Designing a nanobody against a Chitinophaga immunity protein

The target is immunity protein 51 of a polymorphic toxin system from Chitinophaga, or possibly one domain of it: MKTRLIEVPKDKEAEYALDYNEATEDQLIRIYLTSPEFIELWNIGFFNELNEMTGAMIDDFEDAKIVEKEDLENILDSDVFNMPVSNDILDRLKVLFQEALERGTGVYFFF

The starting nanobody, numbered sequentially along its chain: DVQLVESGGGLVQPGGSLRLSCAASESIFRKGLMAWYRQGPGEQRELVAVILTGGNAVYADSVKGRFTISRDNAKNMVYLLMSNLRPEDTAVYYCNRSRSGPWGQGTQVTVSS

Structure prediction before any mutation:
């Protein structure tokens, strides 16, 4: 069973630790995507739209990240989280992106 | 100056069709996905449809199967083809990339016999 994880380091020290695969659980804000959630987001093109907005290479087999402040600002200012989906995953992801911007860190994708 | 110009609204009978157009400035259009919103009398603006940069579209349940959003990236245009219109579709329709604005003047759609 494939685990799909999105994380935000709580501060720059946590982000540095994450880069070295040494971050502890209490240094990270995490969302695990269920398979139905991931499939819905994939099928509507949510991750591809993030790639188009940022130049990130989010896919189903390589780790990716969005770390630039301007990218986070543009994403949060867009309607990408307002798309009608069958569950609350976009609301939860919006909060995660807000945390990254507020904390000055990034959003990390482990699919 | 950044502008969003909606057009194509009008008075139509139930079951009728209309095509709305939106001209957006290049700076707004380049920032990604675009959407159509509507605001009925005394209501808040609500999302009707979203079109992503690559052309995928997502619709509110209330309009699914009746409305079609499309975009022309070369002309910075977004369209909303509305079919089988109902009185509850009566609203001012706006295009935008974001709820925070900037907002255009909108275009009035009135569905009445």

All structures and binding effects here come from calculation, not from experiment.

Mutant 1. Problem: In the binder, G32 grazes target E49, L33 contacts target E49, D79 and V80, and L52 contacts target G45, E49 and M83. What follows from G to D at position 32, L to K at 33 and L to A at 52? Solution: The prediction puts it far behind the start, with no reliable pose. Losing the leucines' nonpolar surface may hurt, as may placing an acid near target E49.

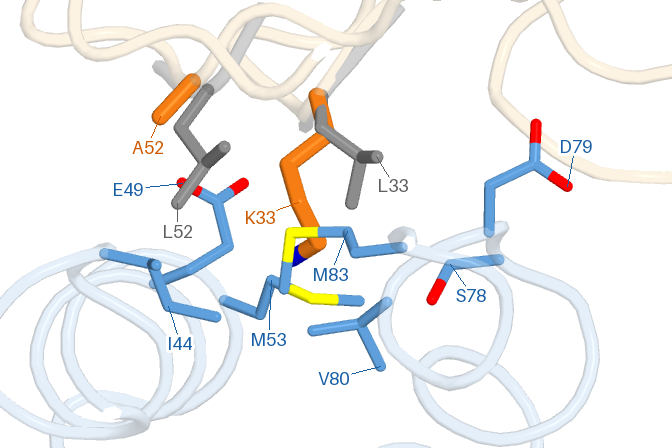
L to K at 33 and L to A at 52, overlaid on the earlier pose near target E49, D79 and M83, with old side chains gray, new ones orange and target residues blue. Here and below, any dashes link polar atoms that lie close in one sampled model; the description keeps to bonds found in a majority of the models.

Mutant 2. Problem: In CDR2, V50 touches target M83 and V58 touches target I44, M83 and P84, while N96 in CDR3 brushes target D79. How do V to M at position 50, V to F at 58 and N to K at 96 fare? Solution: The calculation favors them, making this the running best. M50 adds target N82, F58 keeps valine's partners, K96 has no lasting contact, and binder R99 gains a salt bridge to target D79. Larger nonpolar side chains may cover the target M83 patch better, though no mutation is isolated.

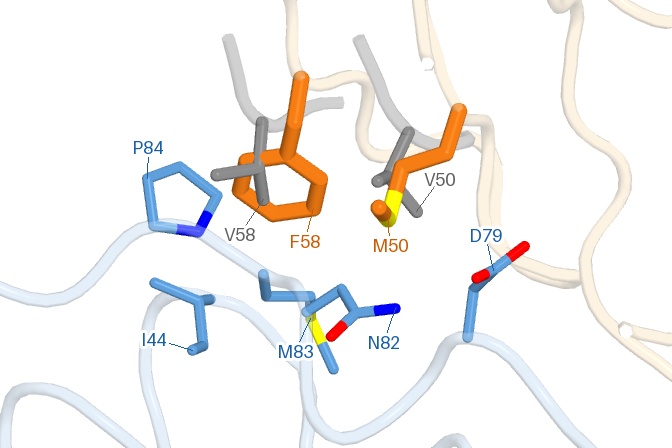
V to F at 58 and V to M at 50, with target I44, N82, M83 and P84.

Mutant 3. Problem: M50 lies against target N82 and M83, S98 skims target D77, and R99 lines target D77 through D79. What about M to V at position 50, S to R at 98 and R to S at 99? Solution: The predicted effect is strongly negative, and placement becomes uncertain. Serine cannot replace the salt bridge to target D79, which is one possible cause.

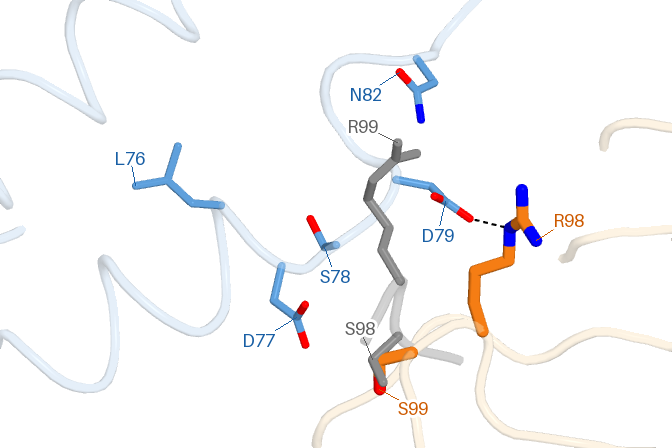
R to S at 99 and S to R at 98, with target D77, S78 and D79.

Mutant 4. Problem: T53 in CDR2 hydrogen-bonds to target E49 through backbone and side chain, and touches target E52. What does T to P at position 53 do? Solution: It is predicted to weaken binding greatly, leaving no dependable pose. Proline has neither a backbone NH nor a hydroxyl, so it probably cannot hold the glutamate.

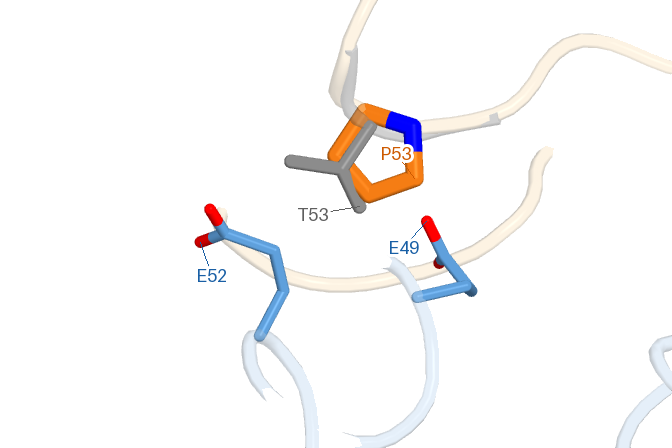
T to P at 53, overlaid on the earlier pose beside target E49 and E52.

Mutant 5. Problem: K96 has no stable partner, and S98 only skims target D77. How do K to N at position 96 and S to R at 98 compare? Solution: They come out ahead in the prediction and join the running best. N96 remains unpaired, while R98 hydrogen-bonds to target N74 and rests on target D77. Binder Y37, L47 and M50 gain packing against target D79. Arginine's reach and charge plausibly suit this acidic area, though the mutations share the credit.

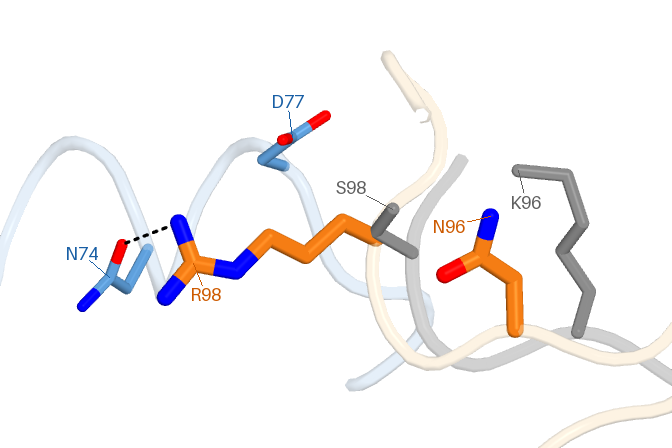
S to R at 98 and K to N at 96, with target N74 and D77.

Mutant 6. Problem: K31 in CDR1 grazes target M53, and L52 covers target G45, E49 and M83. What comes of K to E at position 31 and L to F at 52? Solution: This is a poorer predicted binder. E31 still grazes target M53 and F52 adds target I44 and V80, but binder R99 loses its packing on target D77. The ring may shift the fit, or the added negative charge may suit this acidic target badly.

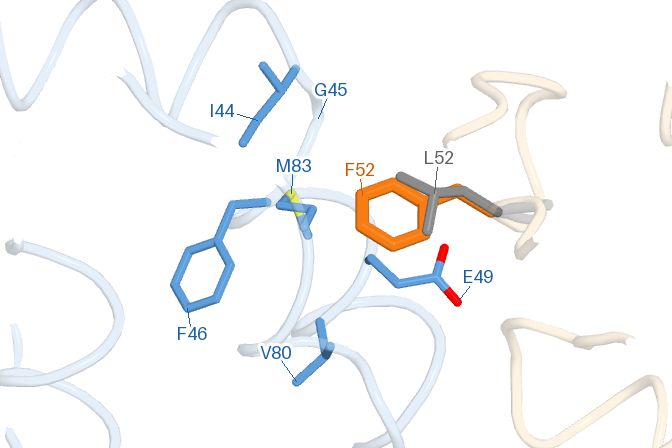
L to F at 52, with target I44, G45, E49, V80 and M83.

Mutant 7. Problem: L33 and L52 flank target E49, reaching target V80 and M83 respectively. What happens with L to H at position 33 and L to Q at 52? Solution: The calculation strongly disfavors the pair and finds no trustworthy pose. Polar replacements probably match these nonpolar neighbors poorly.

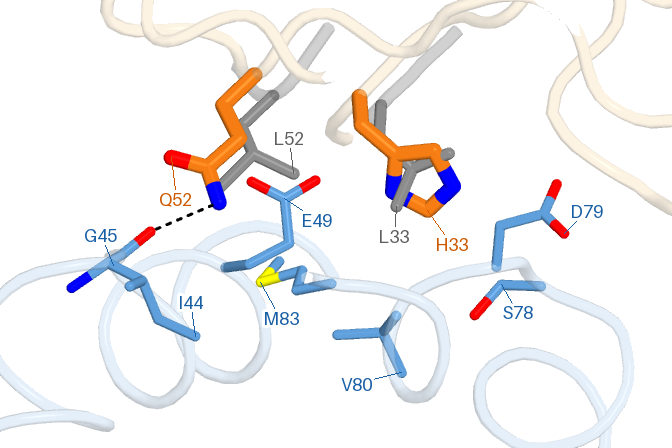
L to H at 33 and L to Q at 52, with target E49, V80 and M83.

Mutant 8. Problem: R97 brushes target D77 and S78, R98 contacts target N74 and D77, and R99 bonds to target D77 and D79. What of R to Y at position 97, R to N at 98 and R to K at 99? Solution: The mutant falls behind in the prediction. Y97 finds no steady partner, N98 loses target N74, and K99 loses the salt bridge and sits near target K94. Binder S100 also drops its backbone bond to target D77. Lost bonds and like-charge repulsion could both contribute.

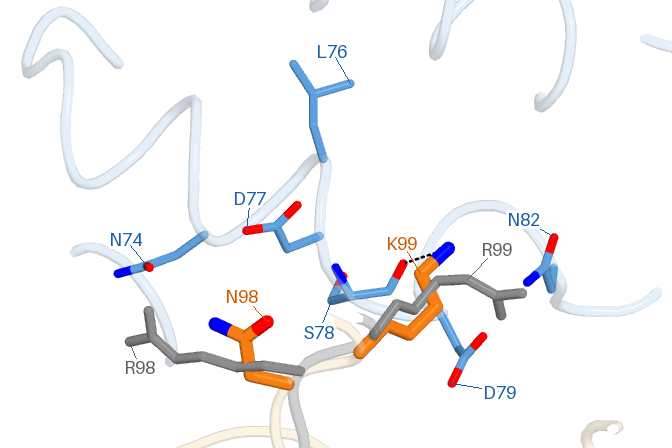
R to K at 99 and R to N at 98, with target N74, D77 and D79.

Mutant 9. Problem: S100 in CDR3 hydrogen-bonds to target D77 through backbone and side chain. How does S to H at position 100 fare? Solution: Predicted binding weakens sharply. H100 hardly reaches the aspartate, binder R98 loses its bond to target N74, and binder R99 loses a backbone bond to target D77. The ring seems too bulky here.

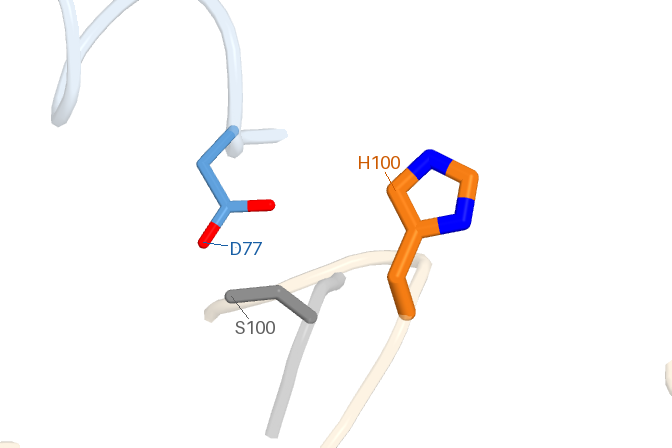
S to H at 100, with target D77.

Mutant 10. Problem: T53 bonds to target E49, and F58 lies on target I44, M83 and P84. What results from T to N at position 53 and F to L at 58? Solution: The mutant is a much poorer predicted binder, without a settled pose. Asparagine may not reproduce threonine's bonding geometry, and leucine offers less surface than phenylalanine.

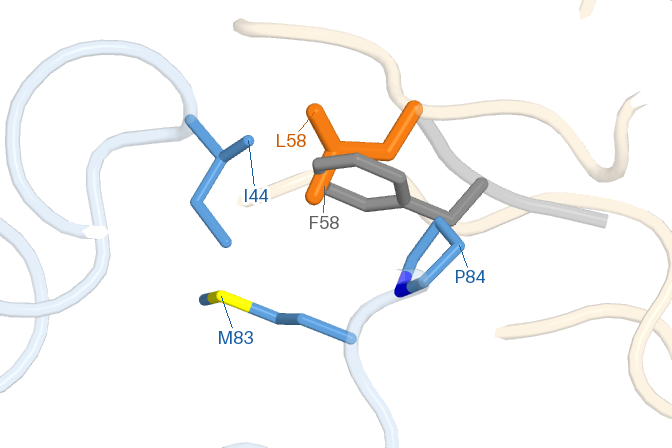
F to L at 58, with target I44, M83 and P84.

Mutant 11. Problem: The S100 hydroxyl bonds to target D77. What is the effect of S to A at position 100? Solution: The predicted effect is negative. A100 keeps only the backbone bond, and binder R98 and R99 lose bonds to target N74 and D77 respectively. The hydroxyl probably helps position the whole loop.

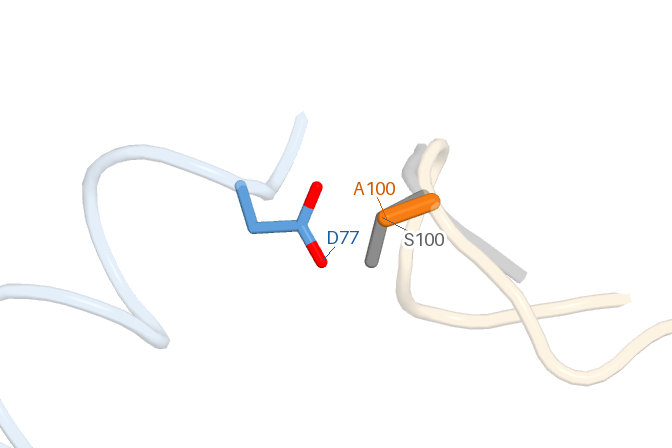
S to A at 100, with target D77.

Mutant 12. Problem: With S100 again bonded to target D77, what does S to T at position 100 do? Solution: It comes out far behind in the prediction. T100 keeps serine's bonds and adds packing, yet binder R98 and R99 lose bonds as before, and binder F58 leaves target I44. The extra methyl may displace the loop, but the contacts do not fully explain so large a drop.

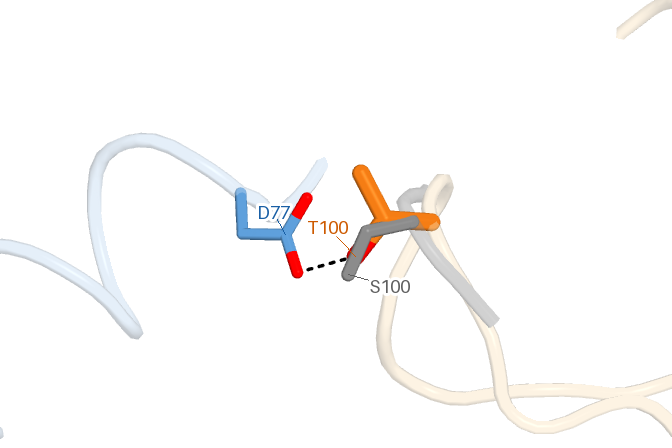
S to T at 100, with target D77.

Mutant 13. Problem: R98 contacts target N74 and D77, and S100 bonds to target D77. What about R to S at position 98 with S to T at 100? Solution: The pair is disfavored by the calculation, though less than T100 alone. Both new residues hydrogen-bond to target D77, while binder R99 loses packing and a backbone bond there. A smaller residue at 98 may partly accommodate the threonine.

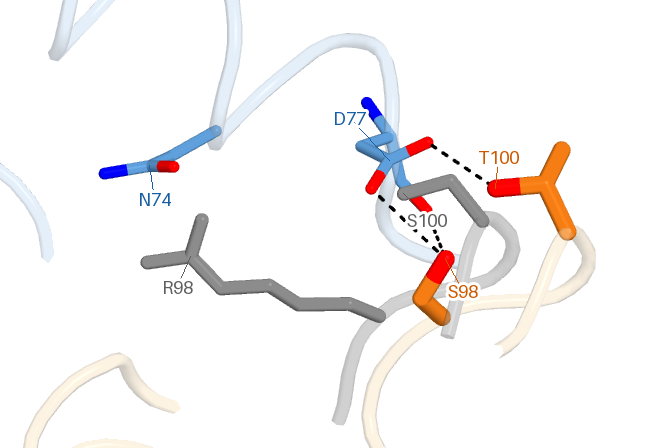
R to S at 98 and S to T at 100, with target N74 and D77.

Mutant 14. Problem: R99 makes backbone bonds to target D77, touches target S78 and forms a salt bridge with target D79. How does R to H at position 99 compare? Solution: It is predicted to strengthen binding and becomes the running best. H99 keeps the backbone bonds and hydrogen-bonds to target D79, while binder R98 now forms a salt bridge with target D77. A compact hydrogen-bonding ring may fit better, so a full positive charge seems unnecessary here.

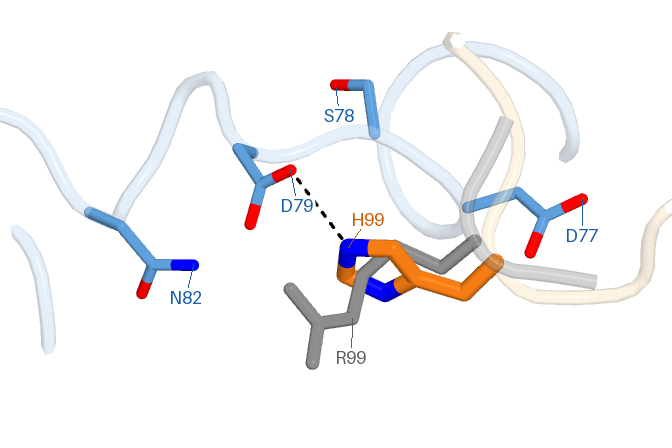
R to H at 99, with target D77, S78 and D79.

Mutant 15. Problem: R98 pairs with target D77. What follows from R to G at position 98? Solution: The prediction is essentially unchanged, so the running best keeps R98. G98 only brushes target D77 through D79. Binder R97 gains contacts with target N74 and S78, and M50 moves from target M83 to N82, while binder L33 and L47 lose some packing. R97 may compensate for the missing salt bridge.

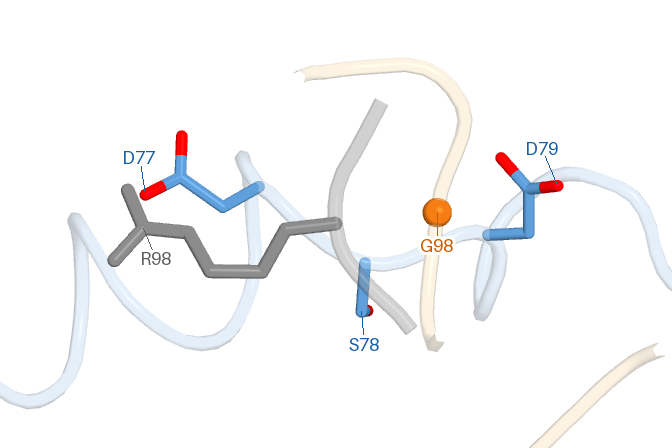
R to G at 98, with the earlier binder overlaid on the new pose near target D77, S78 and D79.

Mutant 16. Problem: L52 and T53 meet target E49, and R98 pairs with target D77. How do L to K at position 52, T to S at 53 and R to A at 98 fare? Solution: The calculation strongly disfavors them, and no pose is convincing. Since glycine is tolerated at 98, the CDR2 mutations are likelier causes, perhaps through placing a charge against target M83.

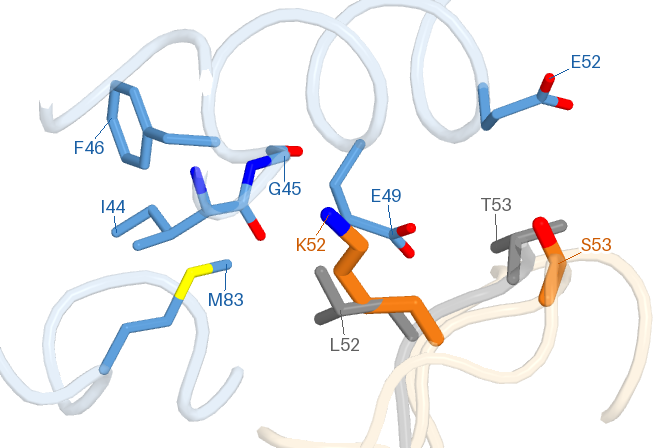
L to K at 52 and T to S at 53, overlaid on the earlier pose near target E49, E52 and M83.

Mutant 17. Problem: K31 grazes target M53, N56 in CDR2 bonds to the target I44 backbone, and F58 covers target I44, M83 and P84. What of K to N at position 31, N to Q at 56 and F to L at 58? Solution: The predicted effect is large and negative. N31 has no steady contact, Q56 adds a bond to the target N43 backbone, and L58 keeps the ring's partners. Binder H99 gains a bond to target S78, but it and S100 lose backbone bonds to target D77, suggesting that gains elsewhere cannot offset a looser hold there.

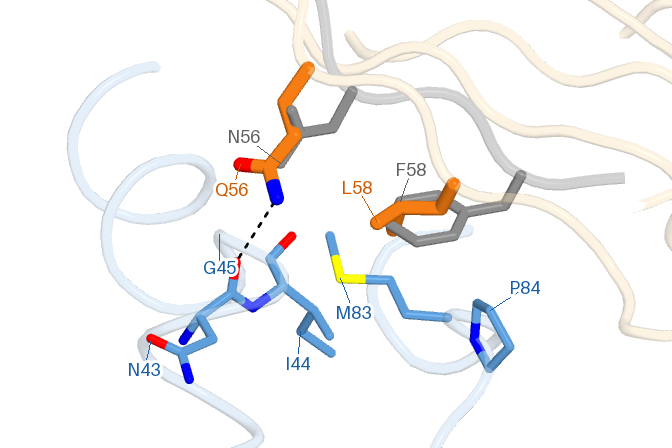
F to L at 58 and N to Q at 56, with target N43, I44, M83 and P84.

Mutant 18. Problem: In CDR1, G32 skims target E49 and M53 and A35 skims target D79, while R98 pairs with target D77. What happens with G to E at position 32, A to G at 35 and R to W at 98? Solution: This is a far poorer predicted binder, with no reliable placement. As in mutant 1, an acid at 32 may repel target E49, although tryptophan could also crowd the interface.

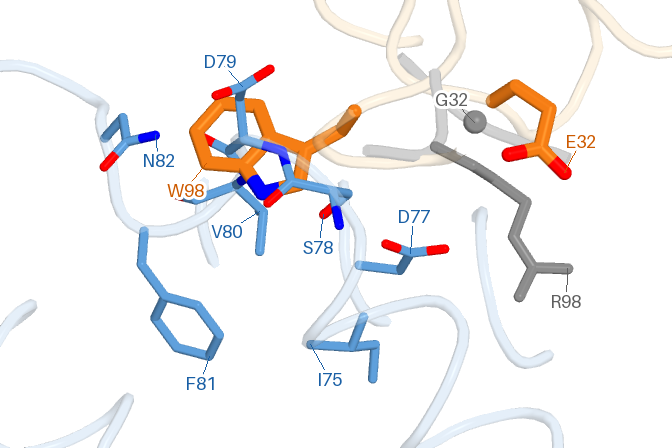
R to W at 98 and G to E at 32, overlaid on the earlier pose near target D77, S78 and D79.

Mutant 19. Problem: S100 still bonds to target D77. What does S to G at position 100 do? Solution: It lands far behind in the prediction, and the pose is uncertain. Glycine removes the hydroxyl and adds flexibility, which may explain why it fares worse than alanine.

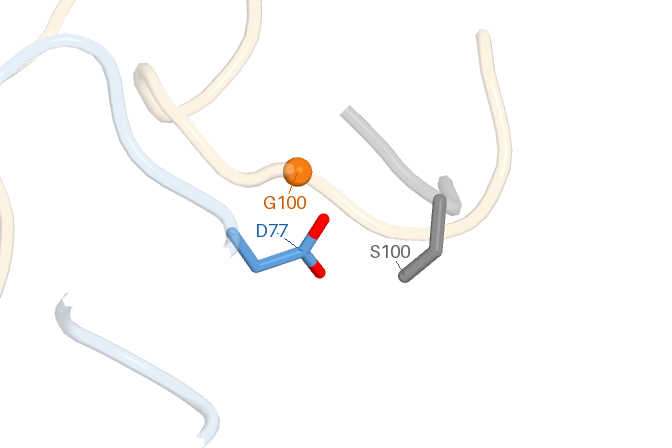
S to G at 100, overlaid on the earlier pose beside target D77.

The best design overall is mutant 14, carrying M50, F58, R98 and H99. It is a far better predicted binder than the start, with a moderately confident interface: DVQLVESGGGLVQPGGSLRLSCAASESIFRKGLMAWYRQGPGEQRELVAMILTGGNAFYADSVKGRFTISRDNAKNMVYLLMSNLRPEDTAVYYCNRRHSGPWGQGTQVTVSS

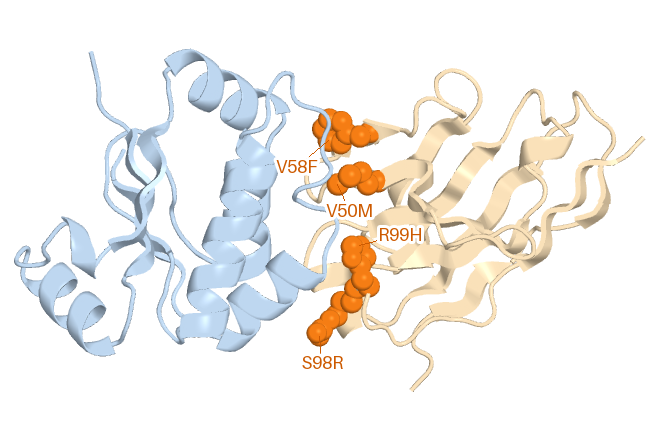
The final complex, with the target pale blue, the binder pale orange and side chains that differ from the start as orange spheres.

Against this target, the predictions favor hydrogen-bond donors facing its acids and nonpolar side chains beside them. Target D77 and D79 are held by binder S100, which no tested replacement matches, and H99, with support from framework Y37 and L47. Binder R98 adds a salt bridge but can give way to glycine. Target E49 is met by binder T53 and the leucines at 33 and 52. The patch of target I44, M83 and P84 suits the larger binder residues M50 and F58, with N56 bonding alongside. The predictions disfavor proline at binder position 53 and added bulk or a missing hydroxyl at 100. Less certainly, because these mutations come in combinations, they also argue against acids at 31 or 32, polar residues at 33 or 52, and leucine at 58.